# Substitutions in an antibody Fv modelled against an ascorbate-specific PTS IIB component

The target was the ascorbate-specific IIB component of a PTS system from Entomoplasmatales.

Target sequence: MKFVAVCGQGLGSSLIIEMSIRDILISMGRDDIEVEHTNLNSFNNGDPSIDAVICGIDLADSIDFENKIVLNNLLDKEEIEEKLSEFFKENAM

Starting Fv, with VH and VL each numbered sequentially: VH: EVQLVESGGGLVQPGGSLRLSCAASGYNIKFEWTHWVRQAPGKGLEWVARVFPKTGTTSYNQKFKGRFTLSVDNSKNTAYLQMNSLRAEDTAVYYCARGDIFWWGQGTLVTVSS VL: DIQMTQSPSSLSASVGDRVTITCRSSQSITYSNGLALLHWYQQKPGKAPKLLIYTTSYLHSGVPSRFSGSGSGTDFTLTISSLQPEDFATYFCSQLYSDPPTFGQGTKVEIK

Predicted starting complex, target first:
Amino acid sequence: MKFVAVCGQGLGSSLIIEMSIRDILISMGRDDIEVEHTNLNSFNNGDPSIDAVICGIDLADSIDFENKIVLNNLLDKEEIEEKLSEFFKENAM
Amino acid sequence: EVQLVESGGGLVQPGGSLRLSCAASGYNIKFEWTHWVRQAPGKGLEWVARVFPKTGTTSYNQKFKGRFTLSVDNSKNTAYLQMNSLRAEDTAVYYCARGDIFWWGQGTLVTVSS
Amino acid sequence: DIQMTQSPSSLSASVGDRVTITCRSSQSITYSNGLALLHWYQQKPGKAPKLLIYTTSYLHSGVPSRFSGSGSGTDFTLTISSLQPEDFATYFCSQLYSDPPTFGQGTKVEIK
Repeated sequence: MKFVAVCGQGLGSSLIIEMSIRDILISMGRDDIEVEHTNLNSFNNGDPSIDAVICGIDLADSIDFENKIVLNNLLDKEEIEEKLSEFFKENAM
Repeated sequence: EVQLVESGGGLVQPGGSLRLSCAASGYNIKFEWTHWVRQAPGKGLEWVARVFPKTGTTSYNQKFKGRFTLSVDNSKNTAYLQMNSLRAEDTAVYYCARGDIFWWGQGTLVTVSS
Repeated sequence: DIQMTQSPSSLSASVGDRVTITCRSSQSITYSNGLALLHWYQQKPGKAPKLLIYTTSYLHSGVPSRFSGSGSGTDFTLTISSLQPEDFATYFCSQLYSDPPTFGQGTKVEIK
């Protein structure tokens, strides 16, 4: 299972976001979920290995993908955990 | 291939104005930050501003006190730096850069001299 | 603004030498996950800066493995394990943690 963080930041900032999401998933007992990062220019919405996209409000309407986890702040660990928990409940995960 | 090409530099008198262009190719500027960084002759690097073209969101170095303005033309894949009320201290090579200031253009020289 | 102070301002070295350049920030630039948006650049005369290391320790594509970065909190280091003729240049660090992004004053590496 793979989640992809899509943001408009450069590679260094996206790595910060990816590592934060990975740490939260591990703390939630979901170390089975791979986390990657990309920007929208590189995002492949046709990749069948992608189960969900994590993005900010500013990019959400530009991302052509159904399972989107939309955040106000990609560095807010409490928000990330809340939105991931909601996603898991809604999708019986 | 990713390329950024600055243009519009030149000689201008103090108090004058100049608009620099950053023409990008190999990616869509709409979805990434574009930064401007300058370097006075023989000096270090100084961040000027950034823009996120999709939203028009900008951030400026307060040192320049609103004299510089960013704009974009997404149809031309180009960002602009409008510089007003230029001073001798603004003499520098101006670079544009993509993302977290990873990929740099070649720079364009701005000379402010009477 | 976060000030970035490099040490030394210049150095002379021979081919094959191990070179260490330090960068100190005026306050912590490390996120809670332990990562810092601290980048290292190389600049040769008349050329644009070129990225070497991003996020403290990650080697940019195409950069030789003799370059490495480390550090945390306020103290960061660029190391060249065996200096080569093409490494004579000026090196800058930068932080992108807090606006405005700021750069160190540079370290000039010269041939002895």

All structures were modelled, and calculation rather than experiment decided whether a substitution strengthened binding, weakened it or left it alone.

## CDR-H1 and CDR-L1 at the edges of the site

The first variant, VH F31Y + T57D, left predicted affinity essentially unchanged. In CDR-H1, Y31 kept the phenylalanine's packing against target L40 and also reached S62. Position 57 in CDR-H2 made no lasting contact with either side chain, and VL L35 lost its contact with target L15. The starting design remained the current lead.

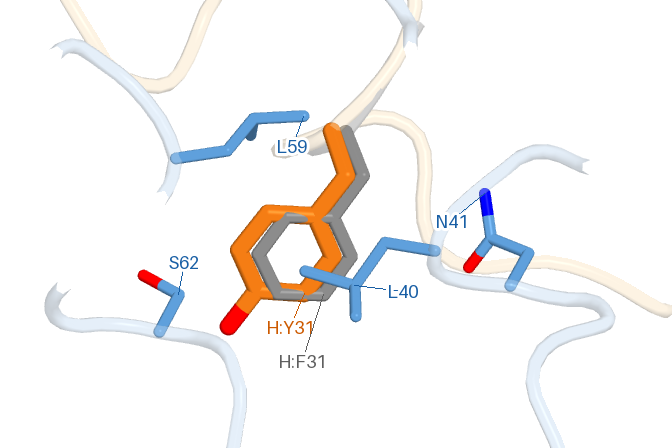
VH F31Y near target L40, N41, L59 and S62, with the old side chain gray, the new one orange and target residues blue. Here and below, any dashes link polar atoms that lie close in one sampled model; a bond that most other predictions lack is treated as absent in the text.

VL S32W increased predicted affinity and became the current lead. The serine in CDR-L1 had only grazed target K77. Tryptophan lay against target S20, D23, I24 and K77 and hydrogen-bonded to the L75 backbone. Its large ring probably covered helical surface beyond the reach of serine while also supplying a hydrogen-bond donor. Several contacts shifted elsewhere, with VH D100 exchanging a backbone partner, target G10, for Q9.

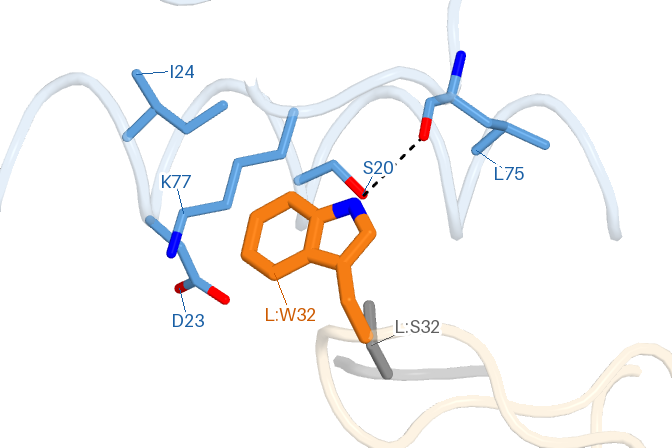
VL S32W beside target S20, D23, I24, L75 and K77.

Predicted binding was stronger again with VH F31W + F102E, and both substitutions were carried forward. W31 stayed on target L40 but lacked the phenylalanine's contact with L59. In CDR-H3, E102 still packed against target L11 and added hydrogen bonds to the backbone of L11 and G12. Backbone NH groups at the start of a helix are good partners for a carboxylate, which may explain the gain, although neither substitution was tested alone.

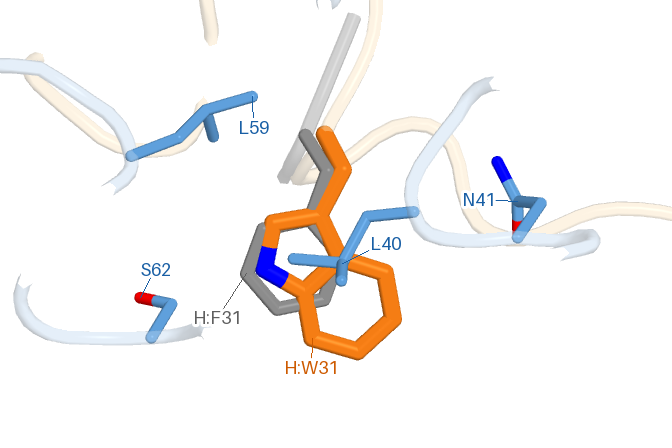
VH F31W with target L40, N41, L59 and S62.

The calculation strongly disfavored VH K54A + VL W32S. In CDR-H2, K54 had formed a salt bridge with target D61 and both packed against D58 and hydrogen-bonded to its backbone; alanine made no steady contact. Restoring VL S32 gave up the tryptophan's packing and its bond to target L75. The earlier result at VL 32 suggested that this reversion accounted for at least part of the loss.

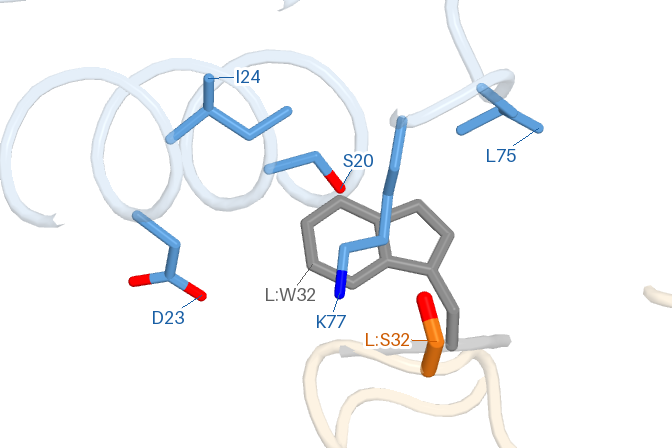
VL W32S beside target S20, D23, I24, L75 and K77.

VH N28K made no appreciable difference to predicted binding and was not retained. Both residues hydrogen-bonded to target N41 through their own backbone, so this CDR-H1 contact apparently did not require the asparagine side chain.

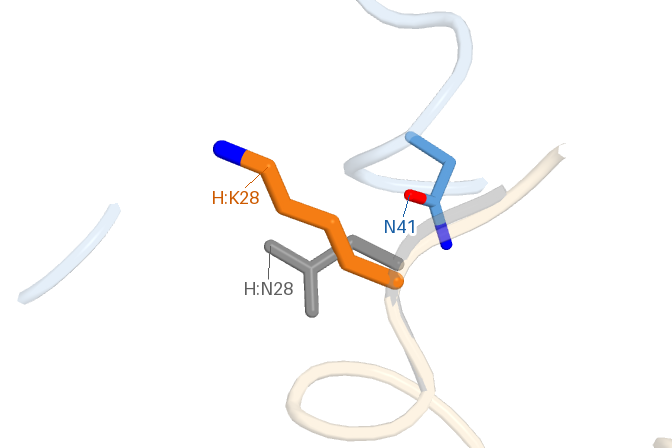
VH N28K next to target N41.

## The target's G8–S13 segment and neighboring contacts

Predicted affinity fell sharply with VH E102D + VL W32S. Aspartate kept the packing and backbone hydrogen bond at target L11 but lost the bond to G12, perhaps because it is one methylene shorter. VH D100 also lost its bond to target Q9, and VL S32 made no stable contact. Because the useful tryptophan was removed at the same time, the cost of shortening E102 remained uncertain.

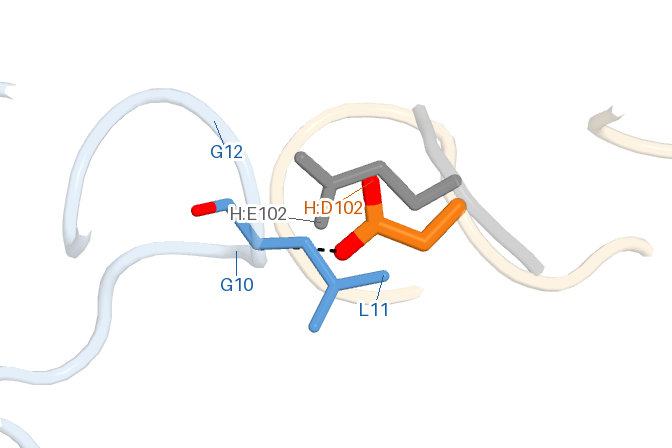
VH E102D with target G10, L11 and G12.

VH W31D weakened predicted binding. Aspartate still touched target L40 and also met N41, but a small charged group is a poor substitute for an aromatic ring against leucine. Nearby, VH K54 lost its links to target D58 and D61 and bonded to S62 instead, while VH D100 lost its bond to Q9. Poorer hydrophobic packing and this rearrangement may both have contributed.

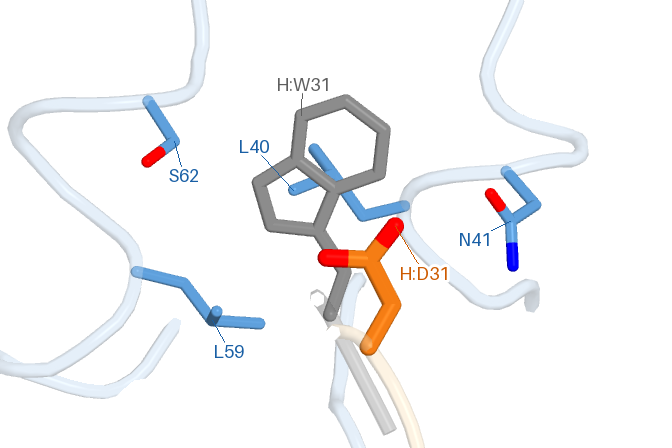
VH W31D with target L40, N41, L59 and S62.

VH D100P + E102S was heavily disfavored, and no reliable bound structure emerged. In the current lead, D100 packed against target G10, made a backbone-to-backbone hydrogen bond with Q9, and bonded to both the backbone and side chain of S13. E102 engaged the adjacent L11 and G12. The variant removed both carboxylates from the start of this helix, and proline also lacks a backbone NH, so the polar anchoring of CDR-H3 was probably disrupted.

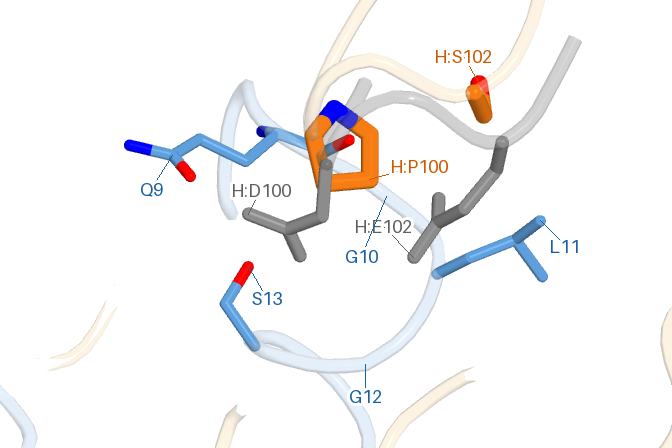
VH D100P + E102S with target Q9, G10, L11, G12 and S13.

Predicted binding was also far weaker for VH N28T + D100Y, whose placement on the target was uncertain. N28 had bonded to target N41 through its backbone and had tolerated lysine. Replacing the compact D100 carboxylate with a bulky ring near target G10 and S13 therefore seemed the likelier cause, though an effect of threonine could not be excluded.

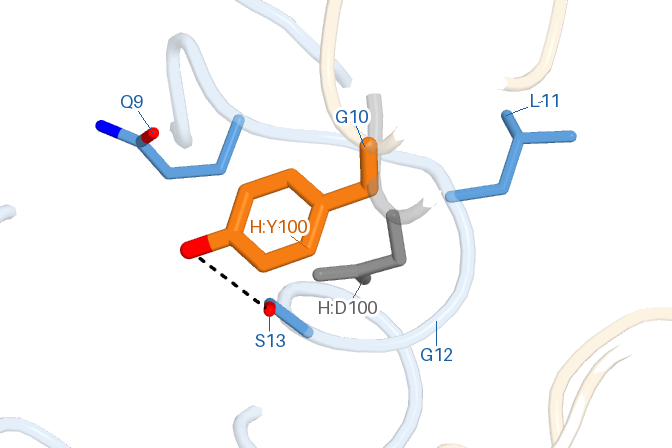
VH D100Y with target Q9, G10, L11, G12 and S13.

## Contacts along the target's helices and loops

VH K54P + VL T55L decreased predicted affinity. Proline packed against target L59 but gave up the lysine's interactions with D58 and D61. In CDR-L2, leucine touched the same target residues as threonine, L15 and I16. New packing by VH W31 on target N41 and VH T55 on D58 did not compensate. The lost polar contacts or proline's backbone restriction may have been responsible, but the pair was not separated.

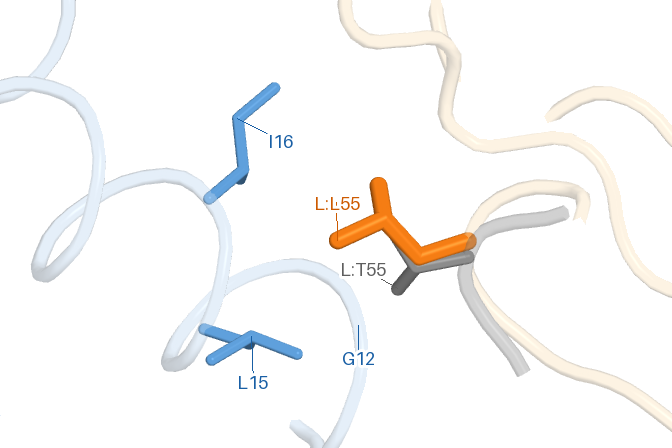
VL T55L with target G12, L15 and I16.

The calculation favored VH W33L + VL L35Q, which became the current lead. In CDR-H1, L33 kept the backbone hydrogen bond to target G8 and the packing against Q9, while losing the tryptophan's hydrogen bond to Q9. In CDR-L1, Q35 packed against target I16 and M19 as leucine had. VH E32 gained packing against target N39, but these small differences did not clearly explain the improvement.

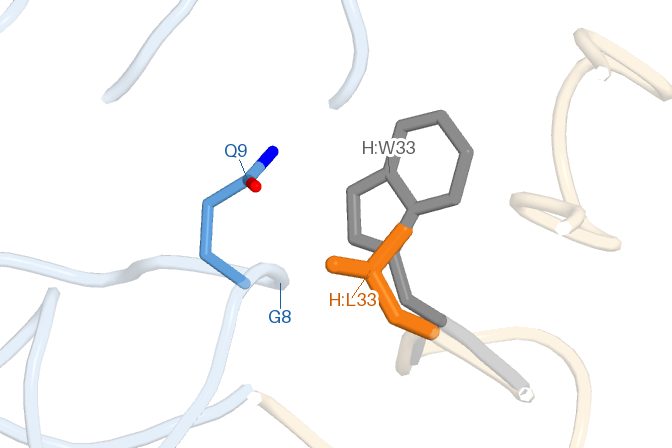
VH W33L beside target G8 and Q9.

With VH E32S + VL H60M, predicted binding was weaker. In CDR-H1, E32 had hydrogen-bonded to target N39 and N41 and packed against N39; serine kept only the bond to N39. In CDR-L2, methionine packed against target L11, which histidine had scarcely reached, and VH W31 gained contacts with target N39 and L59. The decline despite these additions suggested that glutamate's reach across both asparagines was valuable, although methionine may have carried a cost of its own.

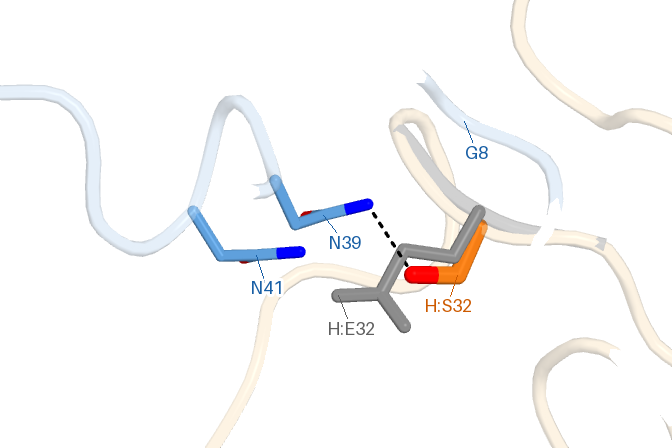
VH E32S with target G8, N39 and N41.

VH F52Y + K54V roughly preserved predicted affinity and did not replace the current lead. Y52 kept the phenylalanine's packing against target G8 and D58, lost L59, and added a hydrogen bond to D58. V54 took up packing against L59 while giving up the lysine's bond to D58 and salt bridge with D61. The two CDR-H2 positions may have compensated for each other by trading partners, so the salt bridge was apparently dispensable in this setting.

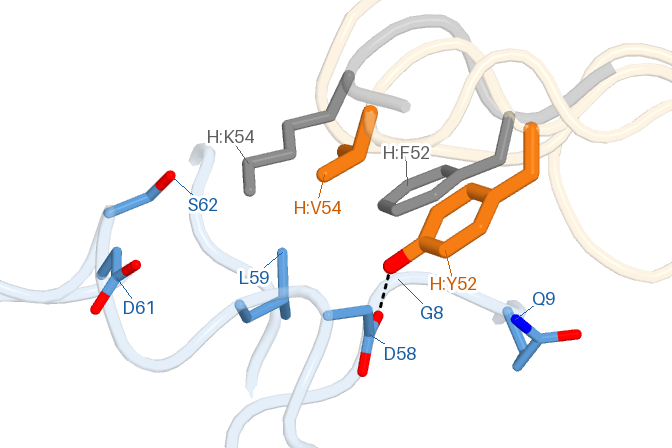
VH F52Y + K54V with target G8, Q9, D58, L59, D61 and S62.

## Aromatic positions in CDR-L1 and CDR-H1

VL W32R caused a large decrease in predicted affinity, and the complex could not be modelled with confidence. Tryptophan had covered target S20, I24 and K77 and bonded to the L75 backbone. Arginine is also large and can donate hydrogen bonds, but it lacks the broad hydrophobic face and would bring positive charge close to K77. Size alone thus seemed insufficient here.

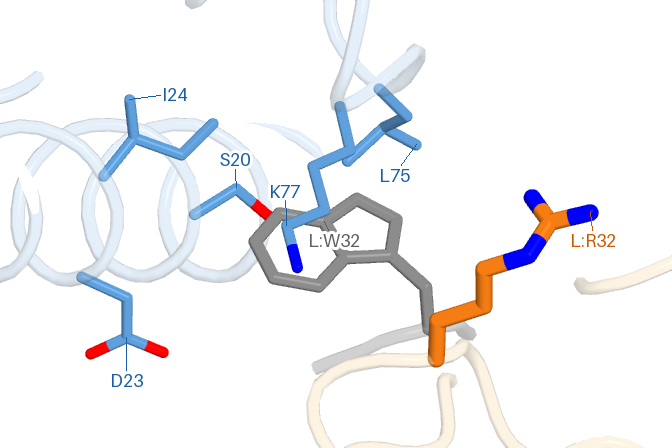
VL W32R, superimposed on the earlier design's pose, with target S20, D23, I24, L75 and K77.

VH Y27R + T55I was disfavored by the calculation. Y27 had only brushed target N41, and arginine made similarly marginal contact with N39 and N41. In CDR-H2, isoleucine packed against target D58, which threonine had hardly touched. However, VH E32 lost its packing on target N39 and its bond to N41, and VH K54 lost its bond to D58. The substitutions may have cost more by disturbing their neighbors than they gained directly.

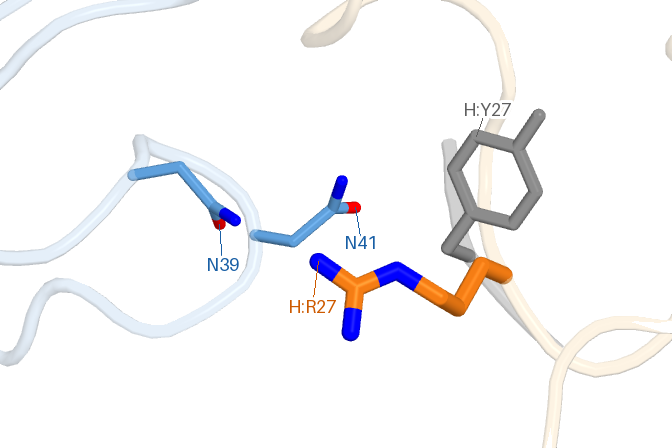
VH Y27R near target N39 and N41.

Predicted affinity dropped steeply for VH N28T + VL Y31N, with no dependable binding pose. In CDR-L1, Y31 had packed against target I16 and L75, a hydrophobic pair that a short polar asparagine would cover poorly. VH N28 had contributed a backbone bond to target N41. Loss of the ring was a plausible cause, but N28T had now appeared in two strongly disfavored variants and was never tested alone.

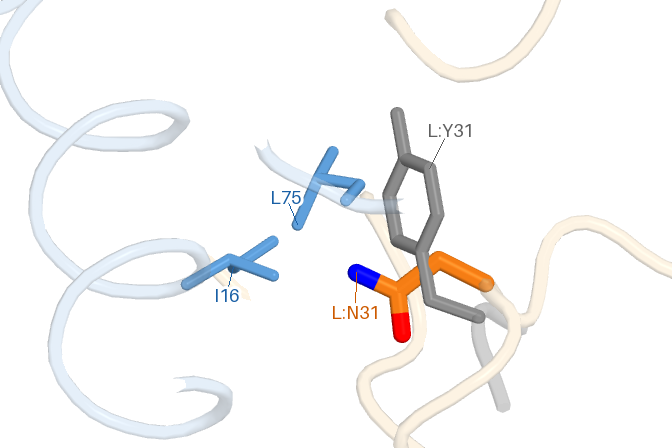
VL Y31N, overlaid on the earlier design's pose, with target I16 and L75.

VL Y31R by itself made predicted binding much weaker and likewise left the pose unresolved. This single substitution showed the calculation's sensitivity to VL 31. Together with the asparagine variant, it suggested that target I16 and L75 were better served by an aromatic ring than by a polar or charged group.

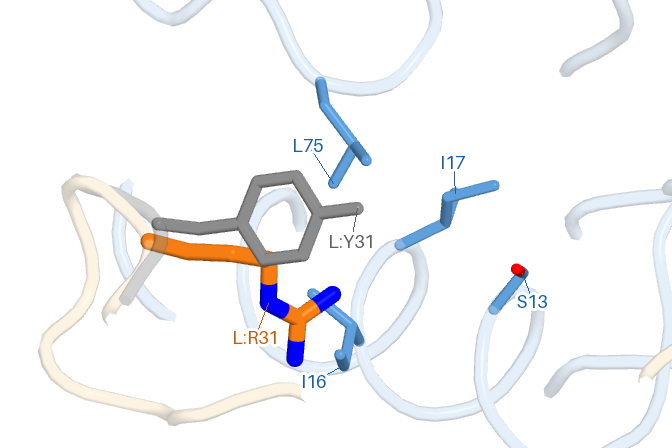
VL Y31R, placed on the earlier design's pose, with target S13, I16, I17 and L75.

## The complete interface

The best design carried VH F31W + W33L + F102E and VL S32W + L35Q. Its predicted binding was far stronger than that of the starting Fv, and its interface was modelled with confidence.

Final Fv: VH: EVQLVESGGGLVQPGGSLRLSCAASGYNIKWELTHWVRQAPGKGLEWVARVFPKTGTTSYNQKFKGRFTLSVDNSKNTAYLQMNSLRAEDTAVYYCARGDIEWWGQGTLVTVSS VL: DIQMTQSPSSLSASVGDRVTITCRSSQSITYWNGQALLHWYQQKPGKAPKLLIYTTSYLHSGVPSRFSGSGSGTDFTLTISSLQPEDFATYFCSQLYSDPPTFGQGTKVEIK

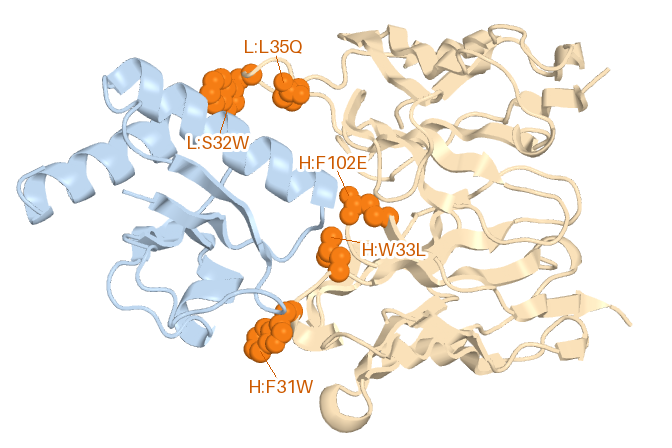
The whole final complex, with the target pale blue, the Fv pale orange and side chains that differ from the start as orange spheres.

For this target, the predictions favor acidic side chains at the Q9–S13 segment, flanked by aromatic packing. VH D100 and E102 supply hydrogen bonds around the start of the helix, although their importance is inferred from paired substitutions. The clearest single-position evidence supports VL W32 against target S20, I24, L75 and K77, VL Y31 against I16 and L75, and an aromatic residue at VH 31 against L40.

The predictions also lean toward a long polar side chain at VH 32, such as glutamate, spanning target N39 and N41. CDR-H2 can engage target D58 and L59 with either F52 and K54 or Y52 and V54. Leucine at VH 33 and glutamine at VL 35 are favored as a pair, for unclear reasons. They disfavor arginine at VL 31 or 32, serine at VL 32 and aspartate at VH 31, and they argue against replacing VH D100 with proline or a bulky ring.